# A helical minibinder against a ChlI/MoxR AAA lid domain

Our target is a ChlI/MoxR AAA lid domain-containing protein from Actinomycetes: MQPVLDADGLRRAQAAVREVRVGADVLAYMVDLARATRRSPSVQLGVSPRGSTSLLAASRAWAWLSGFDAVTPDHVQEMVLPVLRHRIALRPEAELEGVSVDAVLRGVMAQVQVPI

Our starting binder has 83 residues: DVVENLLYYVIKYKQKGKAPLSAEDLVDALLEIAKEDGEINKKDIKESLEYVIKLLIKVAKKQKNKDLVKYLKEVKKVVKKIN

Predicted starting complex, target first:
């Protein structure tokens, strides 16, 4: 089975993505989203710093693919579910009540202030 | 991370102008990455990949990259067969 990218391919992709700017307010937004998942009453284990790093990396790559030179809050929001879905563990009681991870993440996005 | 790797793969595709991997090999590699990241529900992986591929197809169409659209549709078919 071949790796998705070899070392040189990864380096070149990372170099391209580095040109996409991430403003301090957008970075703080990503941090606030991760914190909100950890404070959610339905959540046993929320998004770790590693999960936040994954969200940043995905948002940057997505912004580049979308033709942007900076990450917008929309890019972040588009990446929340696919990136963070598997990085949250719900409390068993919440699962029995029918709470889903997607619902928790959508709630977090509605709750956390979106930067201008 | 499965999504991050998919996105970087498409960046490489655009830089090279052709697919480094077949659609099947790409999906197999992404599933291995998911496995290495932990015990992830295959339904969640499938849903996440389908969603991101749909976004990528929209962008590739807007950019008029016909070869990438064709390739991504092949990848989508393989992802649909997961499980």
């Amino acid at each position: 089975m071949q790796p998705v990218l070899d070392a040189d391919g990864l380096r070149r992709a990372q170099a391209a993505v580095r040109e996409v700017r991430v403003g301090a307010d957008v970075l703080a937004y990503m941090v606030d989203l991760a914190r909100a998942t950890r404070r959610s009453p339905s959540v046993q284990l929320g998004v770790s710093p590693r999960g936040s790093t994954s969200l940043l990396a995905a948002s940057r790559a997505w912004a580049w693919l979308s033709g942007f030179d900076a990450v917008t809050p929309d890019h972040v929001q588009e990446m929340v579910l696919p990136v963070l879905r598997h990085r949250i563990a719900l409390r068993p009681e919440a699962e029995l009540e029918g709470v889903s991870v997607d619902a928790v993440l959508r709630g977090v996005m509605a709750q956390v202030q979106v930067p201008i | 991370d499965v999504v991050e790797n998919l996105l970087y793969y498409v960046i490489k595709y655009k830089q090279k102008g052709k697919a480094p991997l077949s659609a099947e090999d790409l999906v197999d590699a992404l599933l291995e990455i998911a496995k290495e990241d932990g015990e992830i529900n295959k339904k969640d992986i499938k849903e996440s990949l389908e969603y991101v591929i749909k976004l990528l197809i929209k962008v590739a169409k807007k950019q008029k990259n016909k070869d990438l659209v064709k390739y991504l549709k092949e990848v989508k078919k393989v992802v649909k067969k997961i499980n």

Let's look at the site. Binder helix 1 lies across a largely hydrophobic surface that includes the target's Ala13, Val17, Ala61, Trp64 and Leu65. Helix 3 runs from the target's Arg85 past Pro82 to Trp62. Every structure and effect here comes from a predictive model, and real binding may differ.

Each round is compared with the parent, the best design so far. Substitutions are always in the binder, and the residues they touch are the target's.

## The Trp62 patch and the interface rim

Round 1 combines Leu7→Phe in helix 1 with Leu55→Pro and Val59→Ala in helix 3. All three original side chains touch Trp62, and Leu7 also meets Ala58, Ala61 and Leu65. The combination is predicted to be damaging. Phe7 trades Ala58 for Met79, and Ala59 only grazes Trp62. Proline probably strains helix 3, though we cannot separate the three effects.

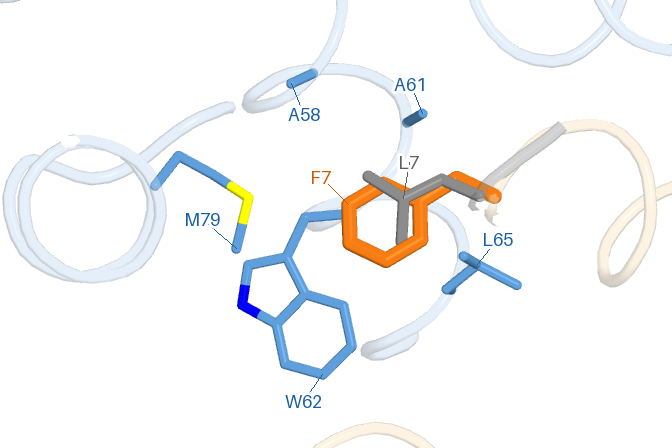
Leu7→Phe near target Ala61, Trp62 and Met79, with the old side chain gray, the new one orange and target residues blue. The close-ups each come from a single predicted structure, whose polar contacts are dashed; the discussion ignores those that don't recur across predictions.

Round 2 brings Lys16→Tyr, Ile40→Ser and Tyr51→Met. Only Tyr51 has steady contacts, resting on Pro82 and hydrogen bonding to the backbone of Glu78. Predicted affinity is about unchanged, so we keep the parent. Met51 loses that bond but lies against Leu81 and Pro82, while Tyr16 hydrogen bonds to Arg12. Gains and losses may cancel.

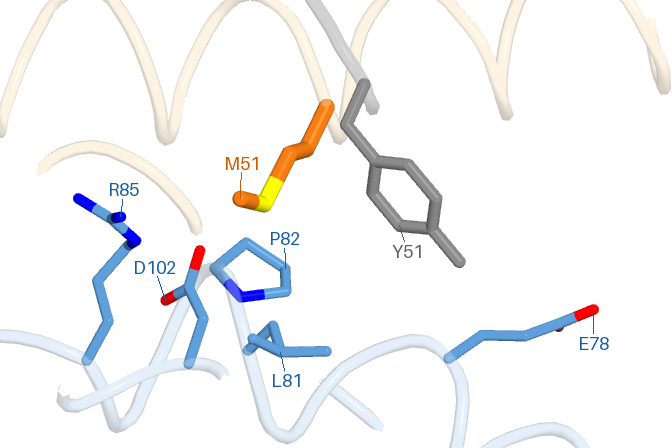
Tyr51→Met beside target Glu78, Leu81 and Pro82.

In round 3, Asp1→Thr replaces the binder's first residue, which touches Ser54 and forms a salt bridge with Arg87. The change is predicted to be tolerated, without improving on the parent. Threonine merely brushes both partners, suggesting that this terminal salt bridge contributes little.

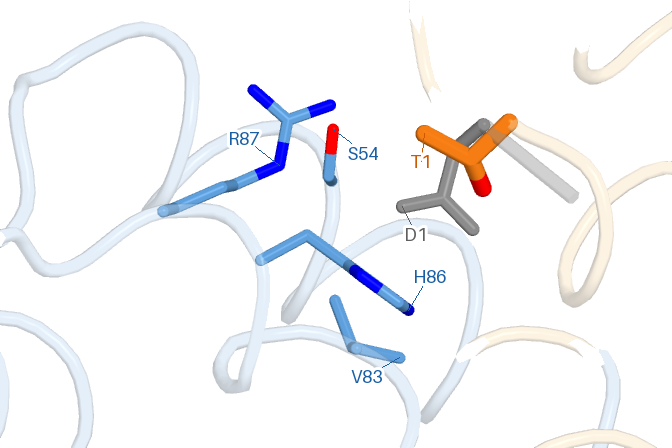
Asp1→Thr near target Ser54 and Arg87.

Round 4 tests Glu32→Met, at a helix 2 position with no steady target contact. Predicted affinity is lower. Methionine finds no partner either, and although binder Asp1 leaves Ser54, the contacts do not explain the result.

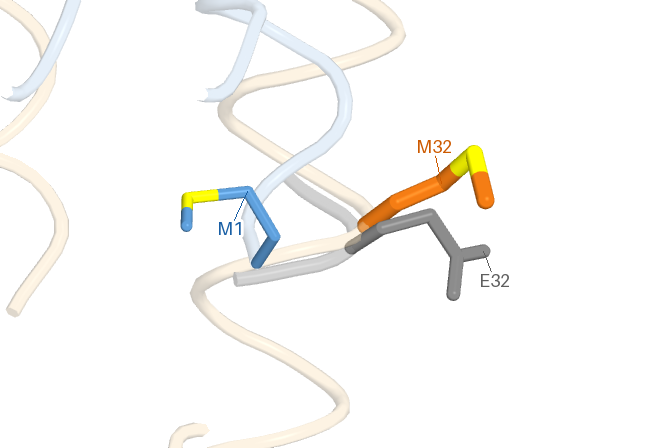
Glu32→Met with target Met1.

## Helix 1, from Trp64 to Arg12

Round 5 makes Tyr8→Trp, Ile11→Gln and Leu30→Ala. Tyr8 lies on Ala13, Gln14 and Val17, Ile11 on Ala61, Trp64 and Leu65, and Leu30 has no steady partner. Together they are predicted to be severely damaging. Trp8 adds Ala61, but Gln11 abandons Ala61 and Leu65 for Ala16 and Val17. A polar amide may suit this greasy patch poorly, and shrinking Leu30 could loosen the binder's own fold.

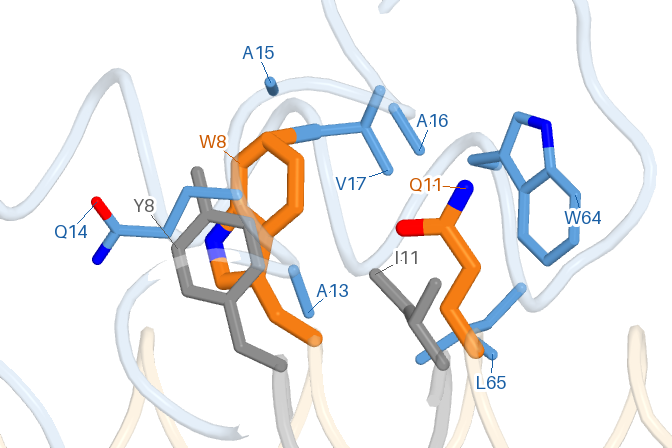
Tyr8→Trp and Ile11→Gln among target Ala13, Val17, Trp64 and Leu65.

For round 6, Lys14→Phe changes a residue that just skims Trp64 and Leu65. Predicted affinity is much lower. The ring does settle against both, but binder Gln63 loses its hydrogen bond to the Leu65 backbone, and binder Glu47 fits less closely against Arg85. Perhaps accommodating the ring disturbs helix 3.

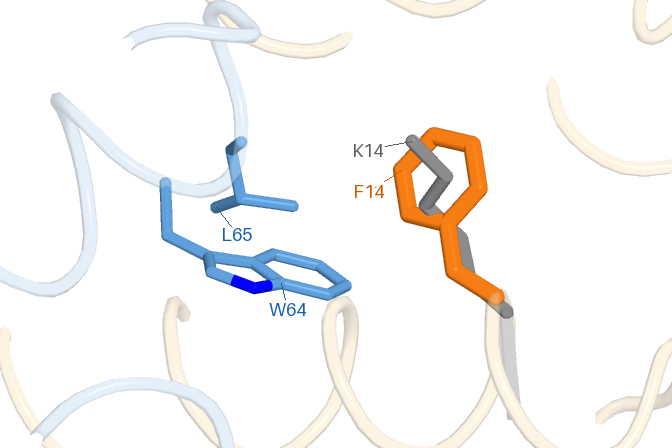
Lys14→Phe next to target Trp64 and Leu65.

Round 7 joins Glu4→Val, Ile11→Val and Ser48→Asp. Glu4 touches Ala57, Ile11 sits on Ala61, Trp64 and Leu65, and Ser48 hydrogen bonds to Arg85 and the Pro82 backbone. This set is predicted to be advantageous, and all three enter the new parent. Binder Val4 spans Ser54, Ala57 and Ala58, Val11 exchanges Ala61 for Ala13 and Val17, and Asp48 forms a salt bridge with Arg85. Compact nonpolar side chains plausibly suit this alanine-rich surface, but no single substitution can claim the gain.

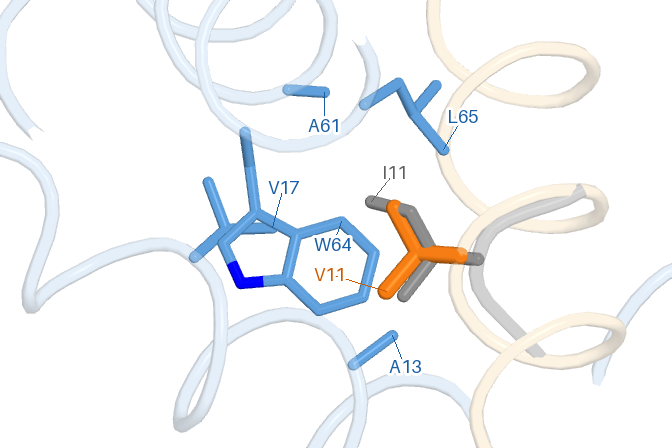
Ile11→Val amid target Ala13, Val17, Ala61, Trp64 and Leu65.

In round 8, Lys12→Asn replaces a residue that touches Leu5 and sits near the positively charged Arg12. Predicted affinity is higher, and we carry Asn12 forward. It keeps the Leu5 contact, while binder Gln15 now leans on Arg12. Relief of like-charge repulsion is the likely reason.

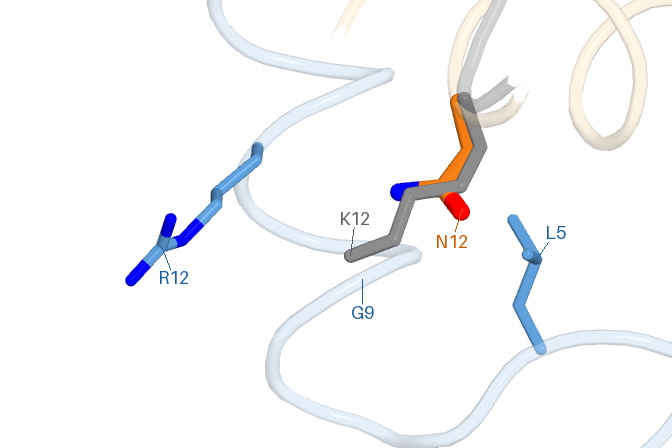
Lys12→Asn near target Leu5, Gly9 and Arg12.

## The Arg85 edge and the target's N-terminal stretch

Round 9 introduces Asp1→Ser, Asp44→Ser and Asp48→Ser. Asp1 pairs with Arg87, Asp44 touches Arg85, and Asp48 forms its salt bridge there. Predicted affinity hardly moves, and the parent stays. Ser1 loses its pairing, but Ser44 hydrogen bonds to His86, and Ser48 to Arg85 and the Pro82 backbone. Hydrogen bonds can apparently stand in for charge here.

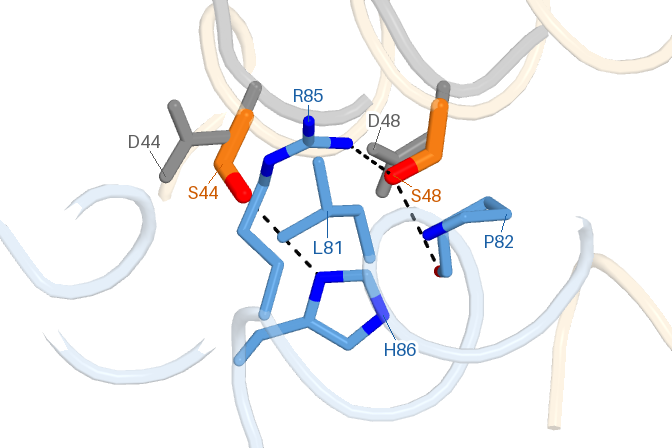
Asp48→Ser and Asp44→Ser beside target Pro82, Arg85 and His86.

Round 10 tries Tyr9→Met, Asp48→Phe and Leu56→Thr, whose original side chains meet the target's Val4, its Pro82 and Arg85, and its Trp62, respectively. Predicted affinity is far lower. Met9 only grazes Leu5, Phe48 turns to His86, and Thr56 has no steady partner. Losing hold in three separate places could account for the drop.

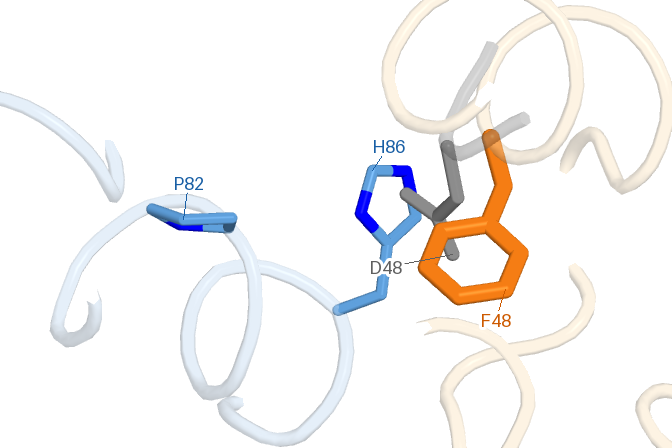
Asp48→Phe near target Pro82 and His86, with the old binder laid onto the new pose.

With round 11 we revisit Asp1→Ser and Asp48→Ser, adding Asn12→Ile. The original residues contact Arg87, Pro82 and Arg85, and Leu5, respectively. These are predicted to be tolerated, with no gain to carry forward. Ser48 recovers its hydrogen bonds, and Ile12 touches Leu5, Gly9 and Ala13. This suggests that being uncharged matters more at position 12 than being asparagine.

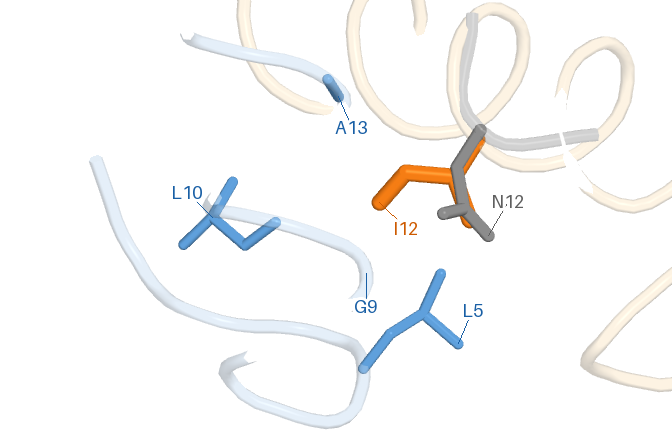
Asn12→Ile among target Leu5, Gly9 and Ala13.

Round 12 combines Asp1→Leu, Val11→Thr and Ile33→Met. Asp1 pairs with Arg87, Val11 nestles among Ala13, Val17, Trp64 and Leu65, and Ile33 skims the target's Val4. Here the predicted effect is damaging. Leu1 makes only faint contact, Met33 reaches Leu5, and Thr11 loses Val17 and Leu65. Threonine is shaped much like valine, so its hydroxyl is a suspect, though not an isolated one.

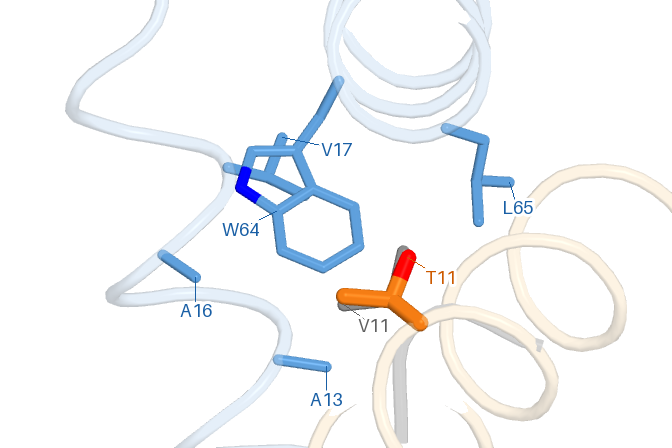
Val11→Thr near target Ala13, Val17, Trp64 and Leu65.

Round 13 is Glu32→Gln, again at the helix 2 position without a steady partner. Predicted affinity is essentially the same, and the parent remains. Glutamine also stays clear of the target. Lost charge alone therefore seems unlikely to explain the methionine result; this position may simply prefer a polar side chain.

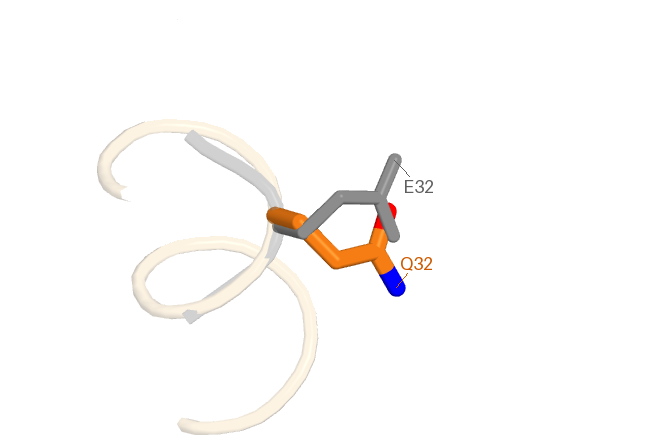
Glu32→Gln, with no target residue close enough to draw.

## The tyrosines and their neighbors

Round 14 makes Asn12→Ile, Tyr51→Lys and Leu55→Phe. Asn12 touches Leu5, Tyr51 meets Glu78 and Pro82, and Leu55 rests on Trp62. The trio is predicted to be highly damaging. Ile12 and Phe55 keep those partners, but Lys51 loses both of its own and sits near Arg85 and Arg106. Since Ile12 and Met51 appeared in tolerated sets, charge repulsion is a likely culprit, although the bulk of Phe55 may contribute.

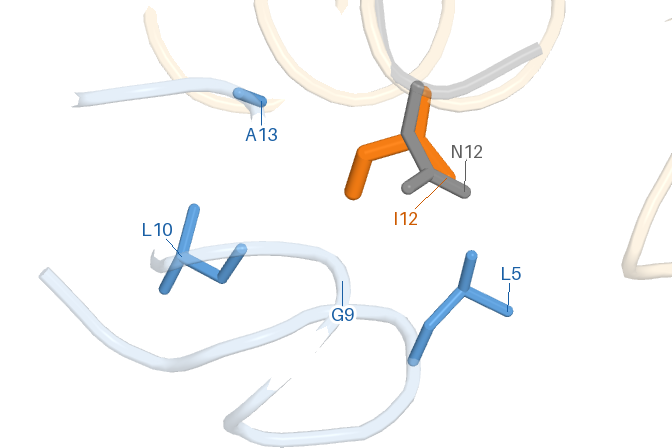
Asn12→Ile beside target Leu5 and Gly9.

In round 15 come Asn5→Met, Tyr8→Ser and Val52→Met. Asn5 touches the target's Val4, Tyr8 now covers Ala13, Gln14, Val17, Ala57 and Ala61, and Val52 meets Pro82. We get a much lower predicted affinity. Met52 adds Met79, but Met5 and Ser8 make only glancing contacts. Removing the broad tyrosine ring probably leaves a gap beneath helix 1.

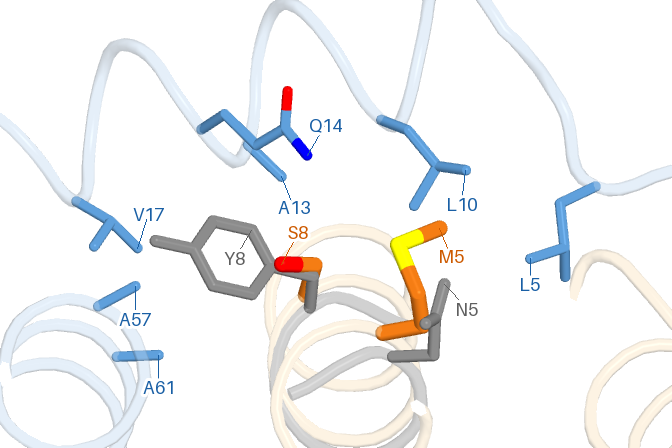
Tyr8→Ser and Asn5→Met near target Leu5, Leu10, Ala13, Gln14 and Val17.

Round 16 tests Tyr9→His, Asp48→Asn and Leu56→Pro, at the positions facing the target's Val4, its Pro82 and Arg85, and its Trp62. Predicted affinity comes out lower. Asn48 hydrogen bonds much as serine does, whereas His9 leaves target Val4 and Pro56 scarcely reaches Trp62. Those losses, and a proline within helix 3, seem the likelier causes.

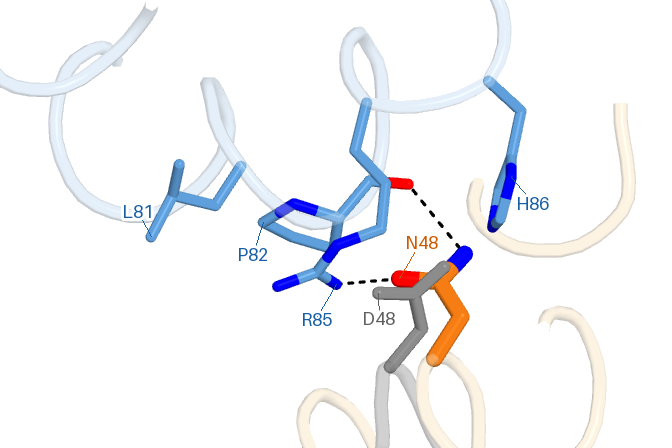
Asp48→Asn beside target Pro82, Arg85 and His86.

Round 17 brings Asp1→Ala, Leu7→Val and Glu47→Val. Asp1 pairs with Arg87, and Leu7 lies on Ala58, Ala61 and Leu65. Glu47 pairs with Arg85 but is also near the negatively charged Asp102. The set is predicted to be tolerated, and the parent stands. Both salt bridges disappear, and Val7 retains only Ala61. Relief from Asp102 may offset part of the loss, but the contacts do not fully explain this tolerance.

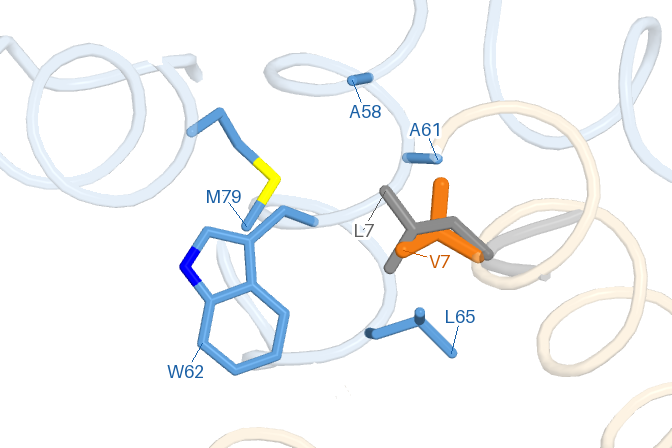
Leu7→Val near target Ala58, Ala61 and Leu65.

## What this target wants

The best design comes from round 8 and carries Glu4→Val, Ile11→Val, Lys12→Asn and Ser48→Asp. Its modelled interface is confident, and its predicted affinity is higher than the starting binder's.

Here is its sequence: DVVVNLLYYVVNYKQKGKAPLSAEDLVDALLEIAKEDGEINKKDIKEDLEYVIKLLIKVAKKQKNKDLVKYLKEVKKVVKKIN

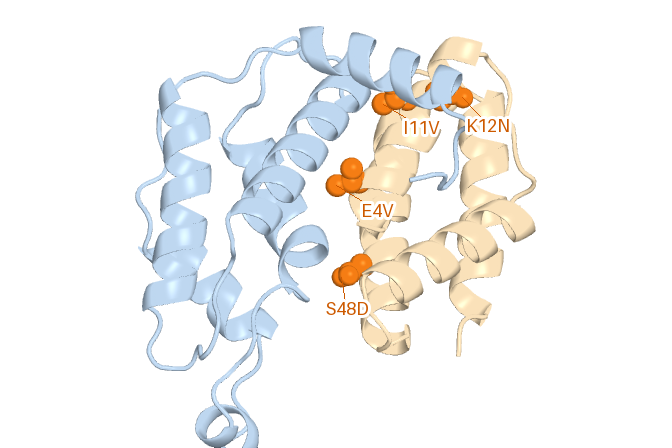
The whole final complex, with the target pale blue, the binder pale orange and side chains that differ from the start as orange spheres.

The predictions favor a closely fitted, largely nonpolar face on binder helix 1: valine at 4 and 11, leucine or valine at 7, and tyrosine at 8 and 9. Position 12, near the target's Arg12, does best uncharged.

On helix 3, they favor aliphatic side chains at 55, 56 and 59 against the target's Trp62, and tyrosine or methionine at 51 against its Pro82. Position 48 suits a small polar residue, such as aspartate or serine, that can engage the target's Arg85. Individual salt bridges from binder positions 1, 47 and 48 appear dispensable.

The single substitutions argue against phenylalanine at 14, methionine at 32 and lysine at 12. With less certainty, because they came in combinations, the predictions also discourage polar residues at 11, a small residue at 8, phenylalanine at 48, positive charge at 51 and proline within helix 3.